Varying an antibody Fv against ribosomal protein bL17

The target is large ribosomal subunit protein bL17: MRHRCKVPQLGLPADQRKALLRSLATQLILHGQITTTLAKAKAVRAEVDHIITLAKDGSLSARRQAMGYIYDKQLVHALFEGAQARYGNRNGGYTRVVRTLRRRGDNAPMAIIELM

The starting antibody Fv, numbered sequentially along each chain, is: VH: EVQLVQSGAEVKKPGESLKISCKGSGYTFIKYPIGWVRQMPGKGLEWMGIIFPRISLTRYSPSFQGQVTISADKSITTAYLQWSSLKASDTAMYYCARLDGVTGVIYWGQGTLVTVSS VL: DIVMTQTPLSSPVTLGQPASISCRSSQSILLLQGITFFSWLQQRPGQPPRLLIYDISNRDSGVPDRFSGSGAGTDFTLKISRVEAEDVGVYYCMQILEDTWTFGGGTKVEIK

Predicted starting complex, target first:
């Protein structure tokens, strides 16, 4: 059975889905690039673009909002400190999703998601 | 080809400082985190921590938090493991390893033997 | 707080015979707890660890096809179909969950 390619619930209860997306967002920000299913990449893309918008804002309110999603305070600090230098001249489009070969085993559509 | 070349063996006394290095080559250094692994004589592998050079962020295993410092210098594509005050129990082989967060592939350095004795 | 339990601790094997090494993770990868990788490492006497199998079943470059990995959930297996003299060493399972690395205790393979 194929997963939906849009922003699905990922076949998970809401709490598990939120925890999964937080983890993926954290890993993307840490590594700059990760591989996951296409569905997960699309779902996390929106979250990470939003977090980077908050980092560009840089206000205390934006920082509190980001820390409500990314629990790793050290990572949030590093992202906020570098955001203007990296993304100051860009309005949106902070992530790129590129399809890759389907996963063996379950034939899942796979993608690399990358920070710009 | 990807290479991780570690600094040479060290013989030290308790209380001395030490900084060992792991130079990466053959790849884009900032794209990949570097982990450090300890192997005490005759023992297994223990994860010490990991550095993400792209954002200069380091994470430690709870067992090693506060015991060592992991750092990197992006300009010379080198990661470091550092002690401010060595103990005899720090006698071990230390490996750096590069993780590809896309594939899960790991490349290992050759190891640095650190001997701490009076 | 993942614990990786390897069995057996020691595997003396007659040359040319198969060997099988098991690794049990205290936490199932099927629970979708983030990005995880499962690997098998070989450490020959006096050498650094070497990647054999990444992502459960993929052989690394230059690894002979007599090595195979399999598993799901909590249970993973490394098989050597015909043990050769060069296969002597210690084998470790390894799990990466997010940025945390966990190793099994190791299995010593030796020729008997």
């Amino acid at each position: 059975m194929r997963h939906r390619c849009k922003v699905p619930q990922l076949g998970l209860p809401a709490d598990q889905r939120k925890a999964l997306l937080r983890s993926l967002a954290t890993q993307l920000i840490l590594h700059g690039q990760i591989t996951t299913t296409l569905a997960k990449a699309k779902a996390v893309r929106a979250e990470v673009d939003h977090i980077i918008t908050l980092a560009k804002d840089g206000s205390l309110s934006a920082r509190r909002q980001a820390m409500g999603y990314i629990y790793d305070k050290q990572l949030v600090h590093a992202l906020f400190e570098g955001a203007q230098a990296r993304y100051g001249n860009r309005n949106g489009g902070y992530t790129r999703v590129v399809r890759t070969l389907r996963r063996r085993g379950d034939n899942a559509p796979m993608a690399i998601i990358e920070l710009m | 080809e990807v290479q991780l070349v570690q600094s040479g063996a060290e013989v030290k006394k308790p209380g001395e400082s030490l900084k060992i290095s792991c130079k990466g080559s053959g790849y884009t250094f900032i794209k990949y985190p570097i982990g450090w692994v300890r192997q005490m004589p005759g023992k297994g592998l223990e994860w010490m921590g990991i550095i993400f050079p792209r954002i200069s962020l380091t994470r430690y295993s709870p067992s090693f938090q506060g015991q060592v410092t992991i750092s990197a210098d992006k300009s010379i594509t080198t990661a470091y493991l550092q002690w401010s005050s060595l103990k005899a129990s720090d006698t071990a082989m230390y490996y750096c390893a590069r993780l590809d967060g896309v594939t899960g592939v790991i490349y290992w350095g050759q190891g640095t033997l650190v001997t701490v004795s009076s | 707080d993942i614990v990786m339990t390897q069995t057996p601790l020691s595997s003396p094997v007659t040359l040319g015979q198969p060997a099988s090494i098991s690794c049990r993770s205290s936490q199932s990868i099927l629970l979708l707890q983030g990005i995880t990788f499962f690997s098998w490492l070989q450490q020959r006497p006096g050498q650094p660890p070497r990647l054999l199998i990444y992502d459960i079943s993929n052989r690394d470059s230059g690894v002979p096809d007599r090595f195979s990995g399999s598993g799901a959930g909590t249970d993973f297996t490394l098989k050597i179909s015909r043990v050769e003299a060069e296969d002597v060493g210690v084998y470790y399972c390894m799990q990466i969950l997010e940025d945390t690395w966990t190793f099994g205790g190791g299995t010593k393979v030796e020729i008997k």

All structures and outcomes here are computed predictions, untested by experiment.

The starting design is the first parent. What does heavy F52V+R54Y do to it? Heavy Phe52 rests against target Leu30 and His31. Heavy Arg54 hydrogen-bonds to the backbone of target Ile29, touches Gly32 and lies near the similarly charged Arg86.

Result: Predicted affinity falls sharply. The variant has no reliable pose, and the effects of the two changes cannot be separated.

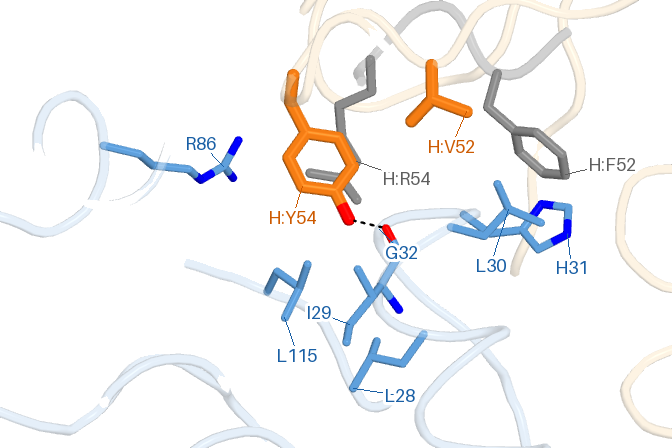
Heavy F52V+R54Y near target Leu30, His31 and Arg86, with old side chains gray, new ones orange and target residues blue. Throughout, dashed lines are the polar contacts of just the one model drawn; only those that persist from model to model count as bonds in the text.

What about heavy F52L alone, replacing the ring against target Leu30 and His31 with a branched side chain?

Result: The variant is predicted to bind much more weakly, and its placement is uncertain. Leucine is also hydrophobic, so the ring's size or flat shape probably matters.

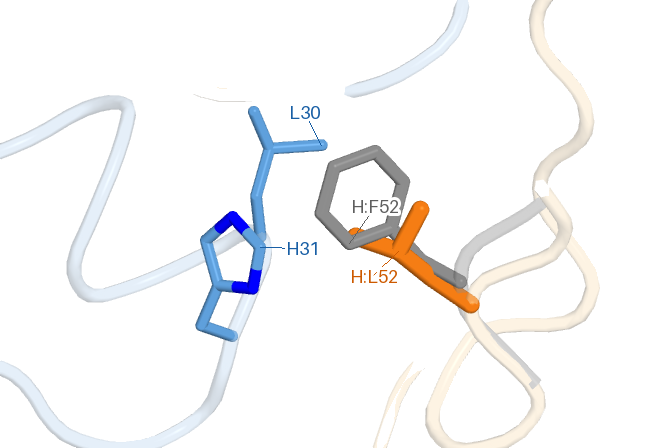
Heavy F52L beside target Leu30 and His31.

How does heavy F52P + light G34E fare? It replaces the same ring and gives a charge to light Gly34, which grazes target Leu20 and Ser23.

Result: The calculation strongly disfavors it. Heavy Pro52 still touches target Leu30 and His31, and light Glu34 forms salt bridges with target Lys40 and Arg103. These contacts do not explain the drop, though the missing ring may contribute.

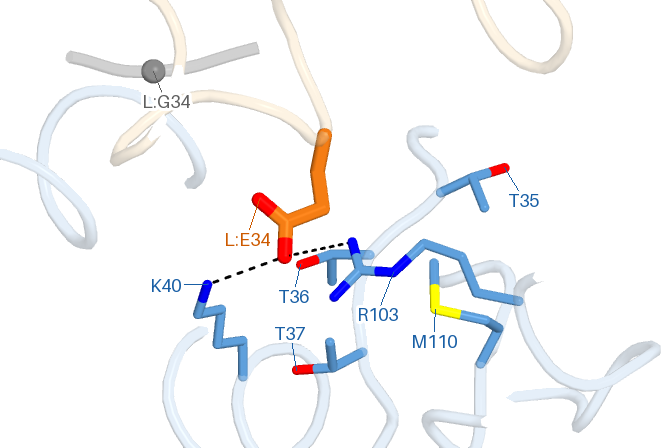
Light G34E near target Thr36, Lys40 and Arg103, with the old binder overlaid on the new pose.

What happens with heavy F52M, which offers target Leu30 and His31 a flexible hydrophobic side chain in place of the ring?

Result: Predicted binding is far weaker, with no dependable pose. Methionine approaches phenylalanine in size, suggesting that this patch prefers a rigid aromatic face.

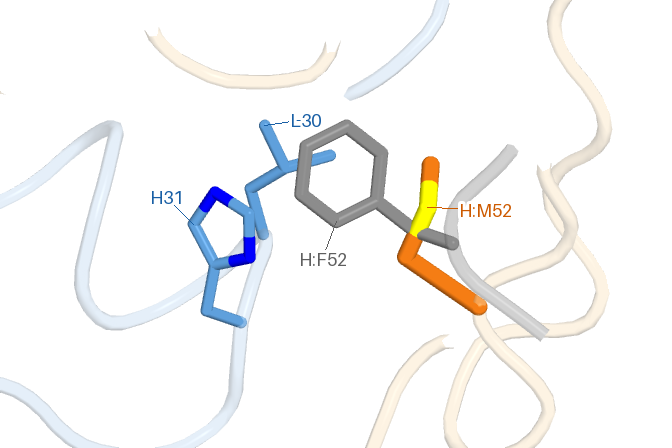
Heavy F52M beside target Leu30 and His31.

What is the effect of heavy R59S + light L32I? Heavy Arg59 touches target Leu30 and forms a salt bridge with Asp72, while light Leu32 makes no consistent contact.

Result: Predicted affinity drops steeply, and the binder cannot be placed with confidence. Serine cannot make the salt bridge, a plausible cause, although the light change may share the blame.

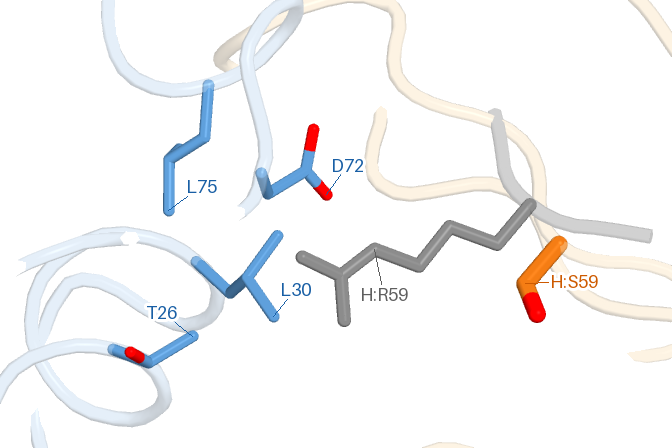
Heavy R59S near target Leu30 and Asp72.

How does heavy F52L + light G34N compare with the parent? Here heavy Phe52, against target Leu30 and His31, changes along with the glycine that skims target Leu20 and Ser23.

Result: The pair is strongly disfavored by the calculation and yields no clear pose. Heavy F52L behaves similarly alone, so light Asn34 offers no evident rescue.

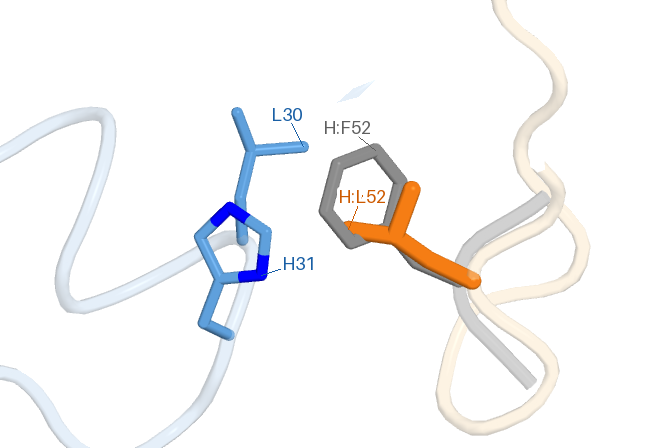
Heavy F52L with target Leu30 and His31.

What follows from heavy G101S + light E98Q? Heavy Gly101, in CDR-H3, only brushes target His31, Ile34 and Thr35. Light Glu98, in CDR-L3, hydrogen-bonds to target Ser23 and leans on Gln27.

Result: This variant is predicted to bind much more tightly and becomes the parent. Heavy Ser101 and the backbone of light Gln98 both hydrogen-bond to target His31. Heavy Arg54 and Arg59 gain hydrogen bonds to target Arg86 and Gln74, respectively, while heavy Pro33 and light Ile35 give up some packing. Better polar pairing around target His31 is a likely reason, but neither change can be credited alone.

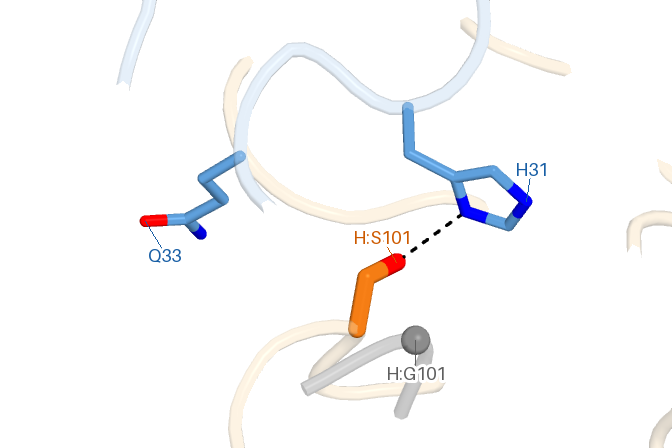
Heavy G101S beside target His31 and Gln33.

How does the new parent respond to heavy S101T + light Q33I? Heavy Ser101 bonds to target His31. Light Gln33 lies against target Leu20 and Leu24 and hydrogen-bonds to Gln27 and Lys40.

Result: Predicted affinity falls. Heavy Thr101 bonds to the backbone of target Gln33 instead of His31. Light Ile33 keeps the leucine contacts but loses the hydrogen bonds. Either disturbance of polar pairing could be responsible.

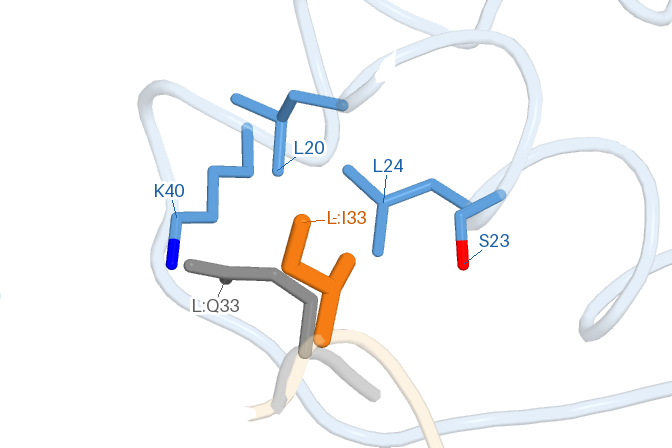
Light Q33I among target Leu20, Ser23, Leu24 and Lys40.

What about heavy Y32L + light Q33Y? Heavy Tyr32 just reaches target Gln33, while light Gln33 spans target Leu20, Leu24, Gln27 and Lys40.

Result: The variant is predicted to bind more weakly. Heavy Leu32 stays marginal, light Tyr33 merely grazes target Gln27, and heavy Arg54 loses its bond to target Ile29. Tyrosine may be too bulky for the glutamine's site, though both changes could contribute.

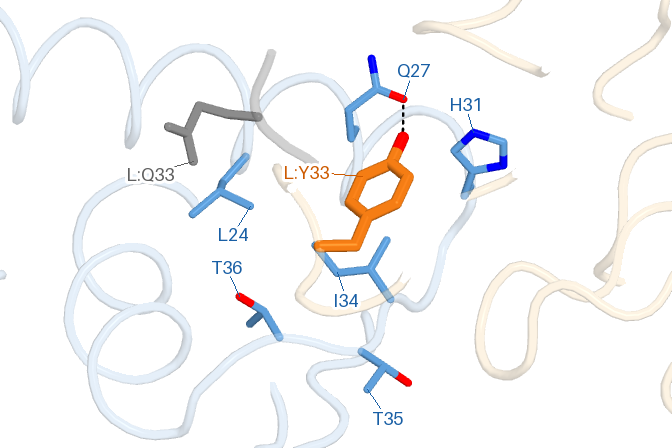
Light Q33Y near target Leu24, Gln27 and His31, with the old binder overlaid on the new pose.

What do the negative charges of heavy I55D + light I35E do? Heavy Ile55 touches target Leu30. Light Ile35 sits against target His31 and Ile34, and its backbone bonds to target Gln27.

Result: Predicted affinity falls a long way, and no trustworthy pose emerges. Burying carboxylates at these packing sites probably costs too much in lost hydration, though neither change is tested alone.

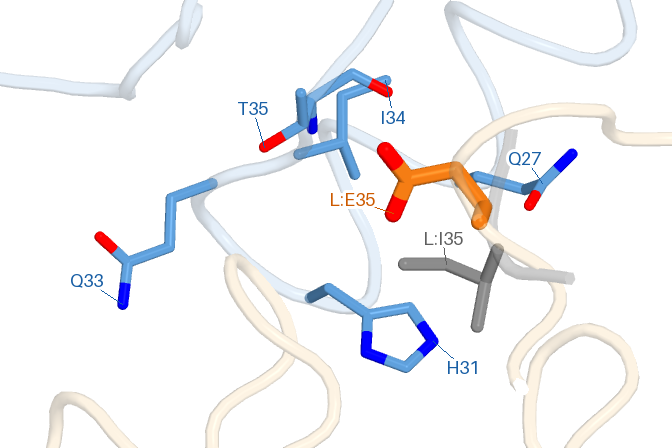
Light I35E near target Gln27, His31 and Ile34, with the variant overlaid on the parent's pose.

What if heavy L57G removes the side chain lying against target Gln74 and Leu75?

Result: Much weaker binding is predicted. Heavy Gly57 makes no lasting contact, and heavy Arg54 loses hydrogen bonds to target Ile29 and Arg86. Contacts gained elsewhere do not compensate. The leucine likely both covers this target helix and steadies CDR-H2.

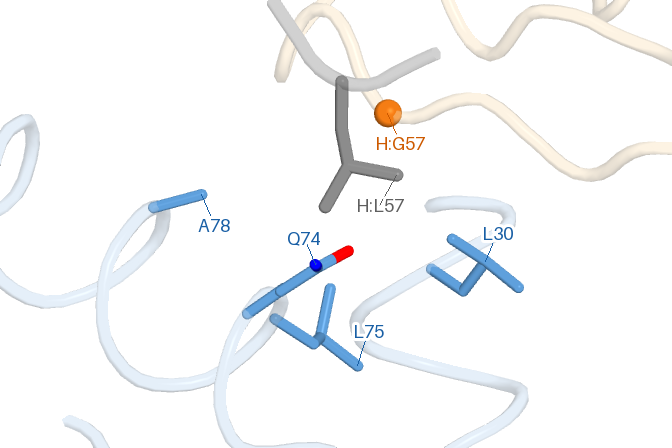
Heavy L57G near target Leu30, Gln74 and Leu75.

Where does heavy F52H+R59V rank? Heavy Phe52 covers target Leu30 and His31, and heavy Arg59 pairs with target Asp72 and Gln74.

Result: The calculation strongly disfavors it. Heavy His52 keeps the packing and adds a hydrogen bond to the backbone of target Leu30, but heavy Val59 has no stable partner. The lost salt bridge is a reasonable suspect, though the more polar ring may also carry a cost.

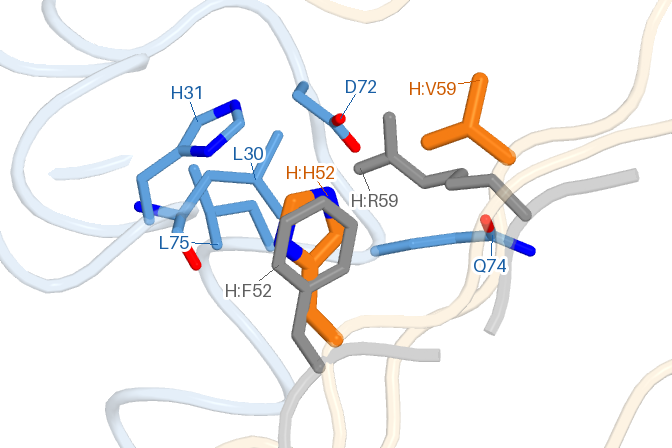
Heavy F52H+R59V with target Leu30, His31, Asp72 and Gln74.

What does light G34M do alone? In this parent, light Gly34 sits at the edge of contact with target Leu24, Gln27 and Thr35.

Result: Predicted affinity declines. Light Met34 finds no consistent contact, and other binder residues gain some, so the contacts leave the decline unexplained. Glycine may permit a CDR-L1 shape that larger residues resist.

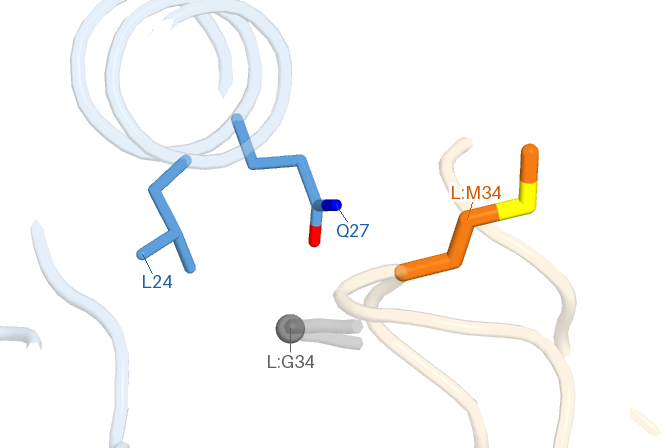
Light G34M near target Leu24 and Gln27.

How does heavy Y32L fare by itself, replacing the tyrosine that brushes target Gln33?

Result: It is predicted to bind more weakly. Heavy Leu32 has no persistent contact, and heavy Arg54 again loses its bond to the backbone of target Ile29. The tyrosine may help indirectly, by supporting the neighboring loop.

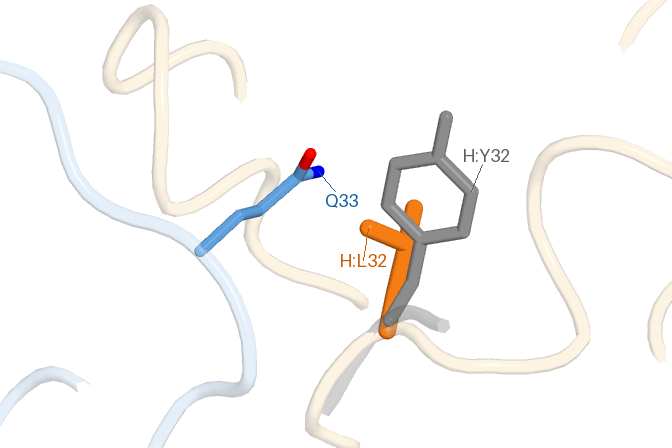
Heavy Y32L beside target Gln33.

What happens with heavy R54H? Heavy Arg54 hydrogen-bonds to the backbone of target Ile29 and Leu30 and touches Gly32. Its own backbone bonds to target Arg86, whose positive charge lies close to its own.

Result: Predicted affinity rises, and the change is kept. Heavy His54 preserves those bonds, adds others to target Arg86 and the Gly32 backbone, and nestles against target His31. A mostly neutral histidine probably eases the repulsion while still satisfying the target's backbone.

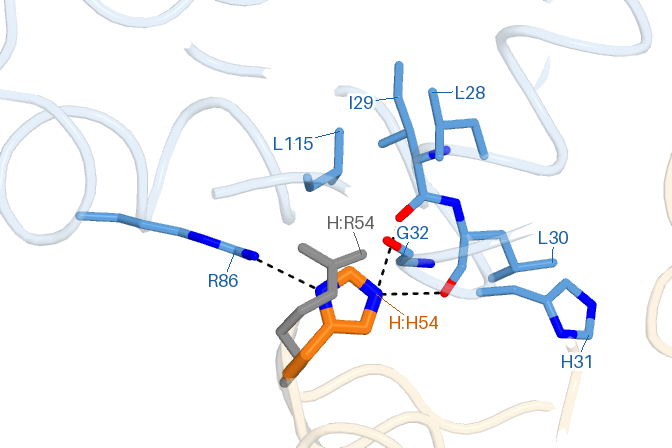
Heavy R54H among target Ile29, Leu30, His31, Gly32 and Arg86.

The best design overall carries heavy R54H + heavy G101S + light E98Q and is predicted to bind far more tightly than the start: VH: EVQLVQSGAEVKKPGESLKISCKGSGYTFIKYPIGWVRQMPGKGLEWMGIIFPHISLTRYSPSFQGQVTISADKSITTAYLQWSSLKASDTAMYYCARLDSVTGVIYWGQGTLVTVSS VL: DIVMTQTPLSSPVTLGQPASISCRSSQSILLLQGITFFSWLQQRPGQPPRLLIYDISNRDSGVPDRFSGSGAGTDFTLKISRVEAEDVGVYYCMQILQDTWTFGGGTKVEIK

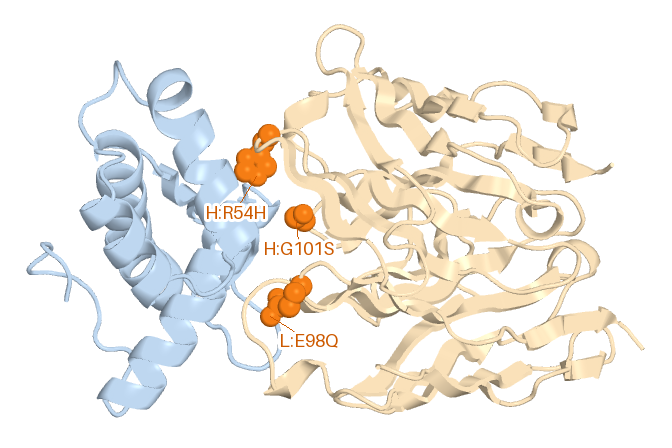
The whole final complex, with the target pale blue, the binder pale orange and side chains that differ from the start as orange spheres.

The predictions favor a binder that surrounds target Leu30 and His31 with close packing and uncharged hydrogen-bonding groups. That means phenylalanine at heavy 52, histidine at heavy 54, and serine at heavy 101 together with glutamine at light 98.

Around this center, they favor hydrophobic side chains at heavy 55 and 57, against the target helix from Gln74 to Leu79, and at light 35, against target His31 and Ile34. Heavy Arg59 supplies a positive charge for target Asp72, and light Gln33 a polar partner for target Lys40. Among these, only heavy 57 is tested alone. Heavy Val102 against target Ile112 and heavy Lys31 paired with target Glu114 also belong to the modelled interface, but are never varied.

The calculations argue against nonaromatic residues at heavy 52, glycine at heavy 57, leucine at heavy 32 and methionine at light 34. More tentatively, they advise keeping positive charge away from target Arg86 and acidic side chains out of the hydrophobic packing sites.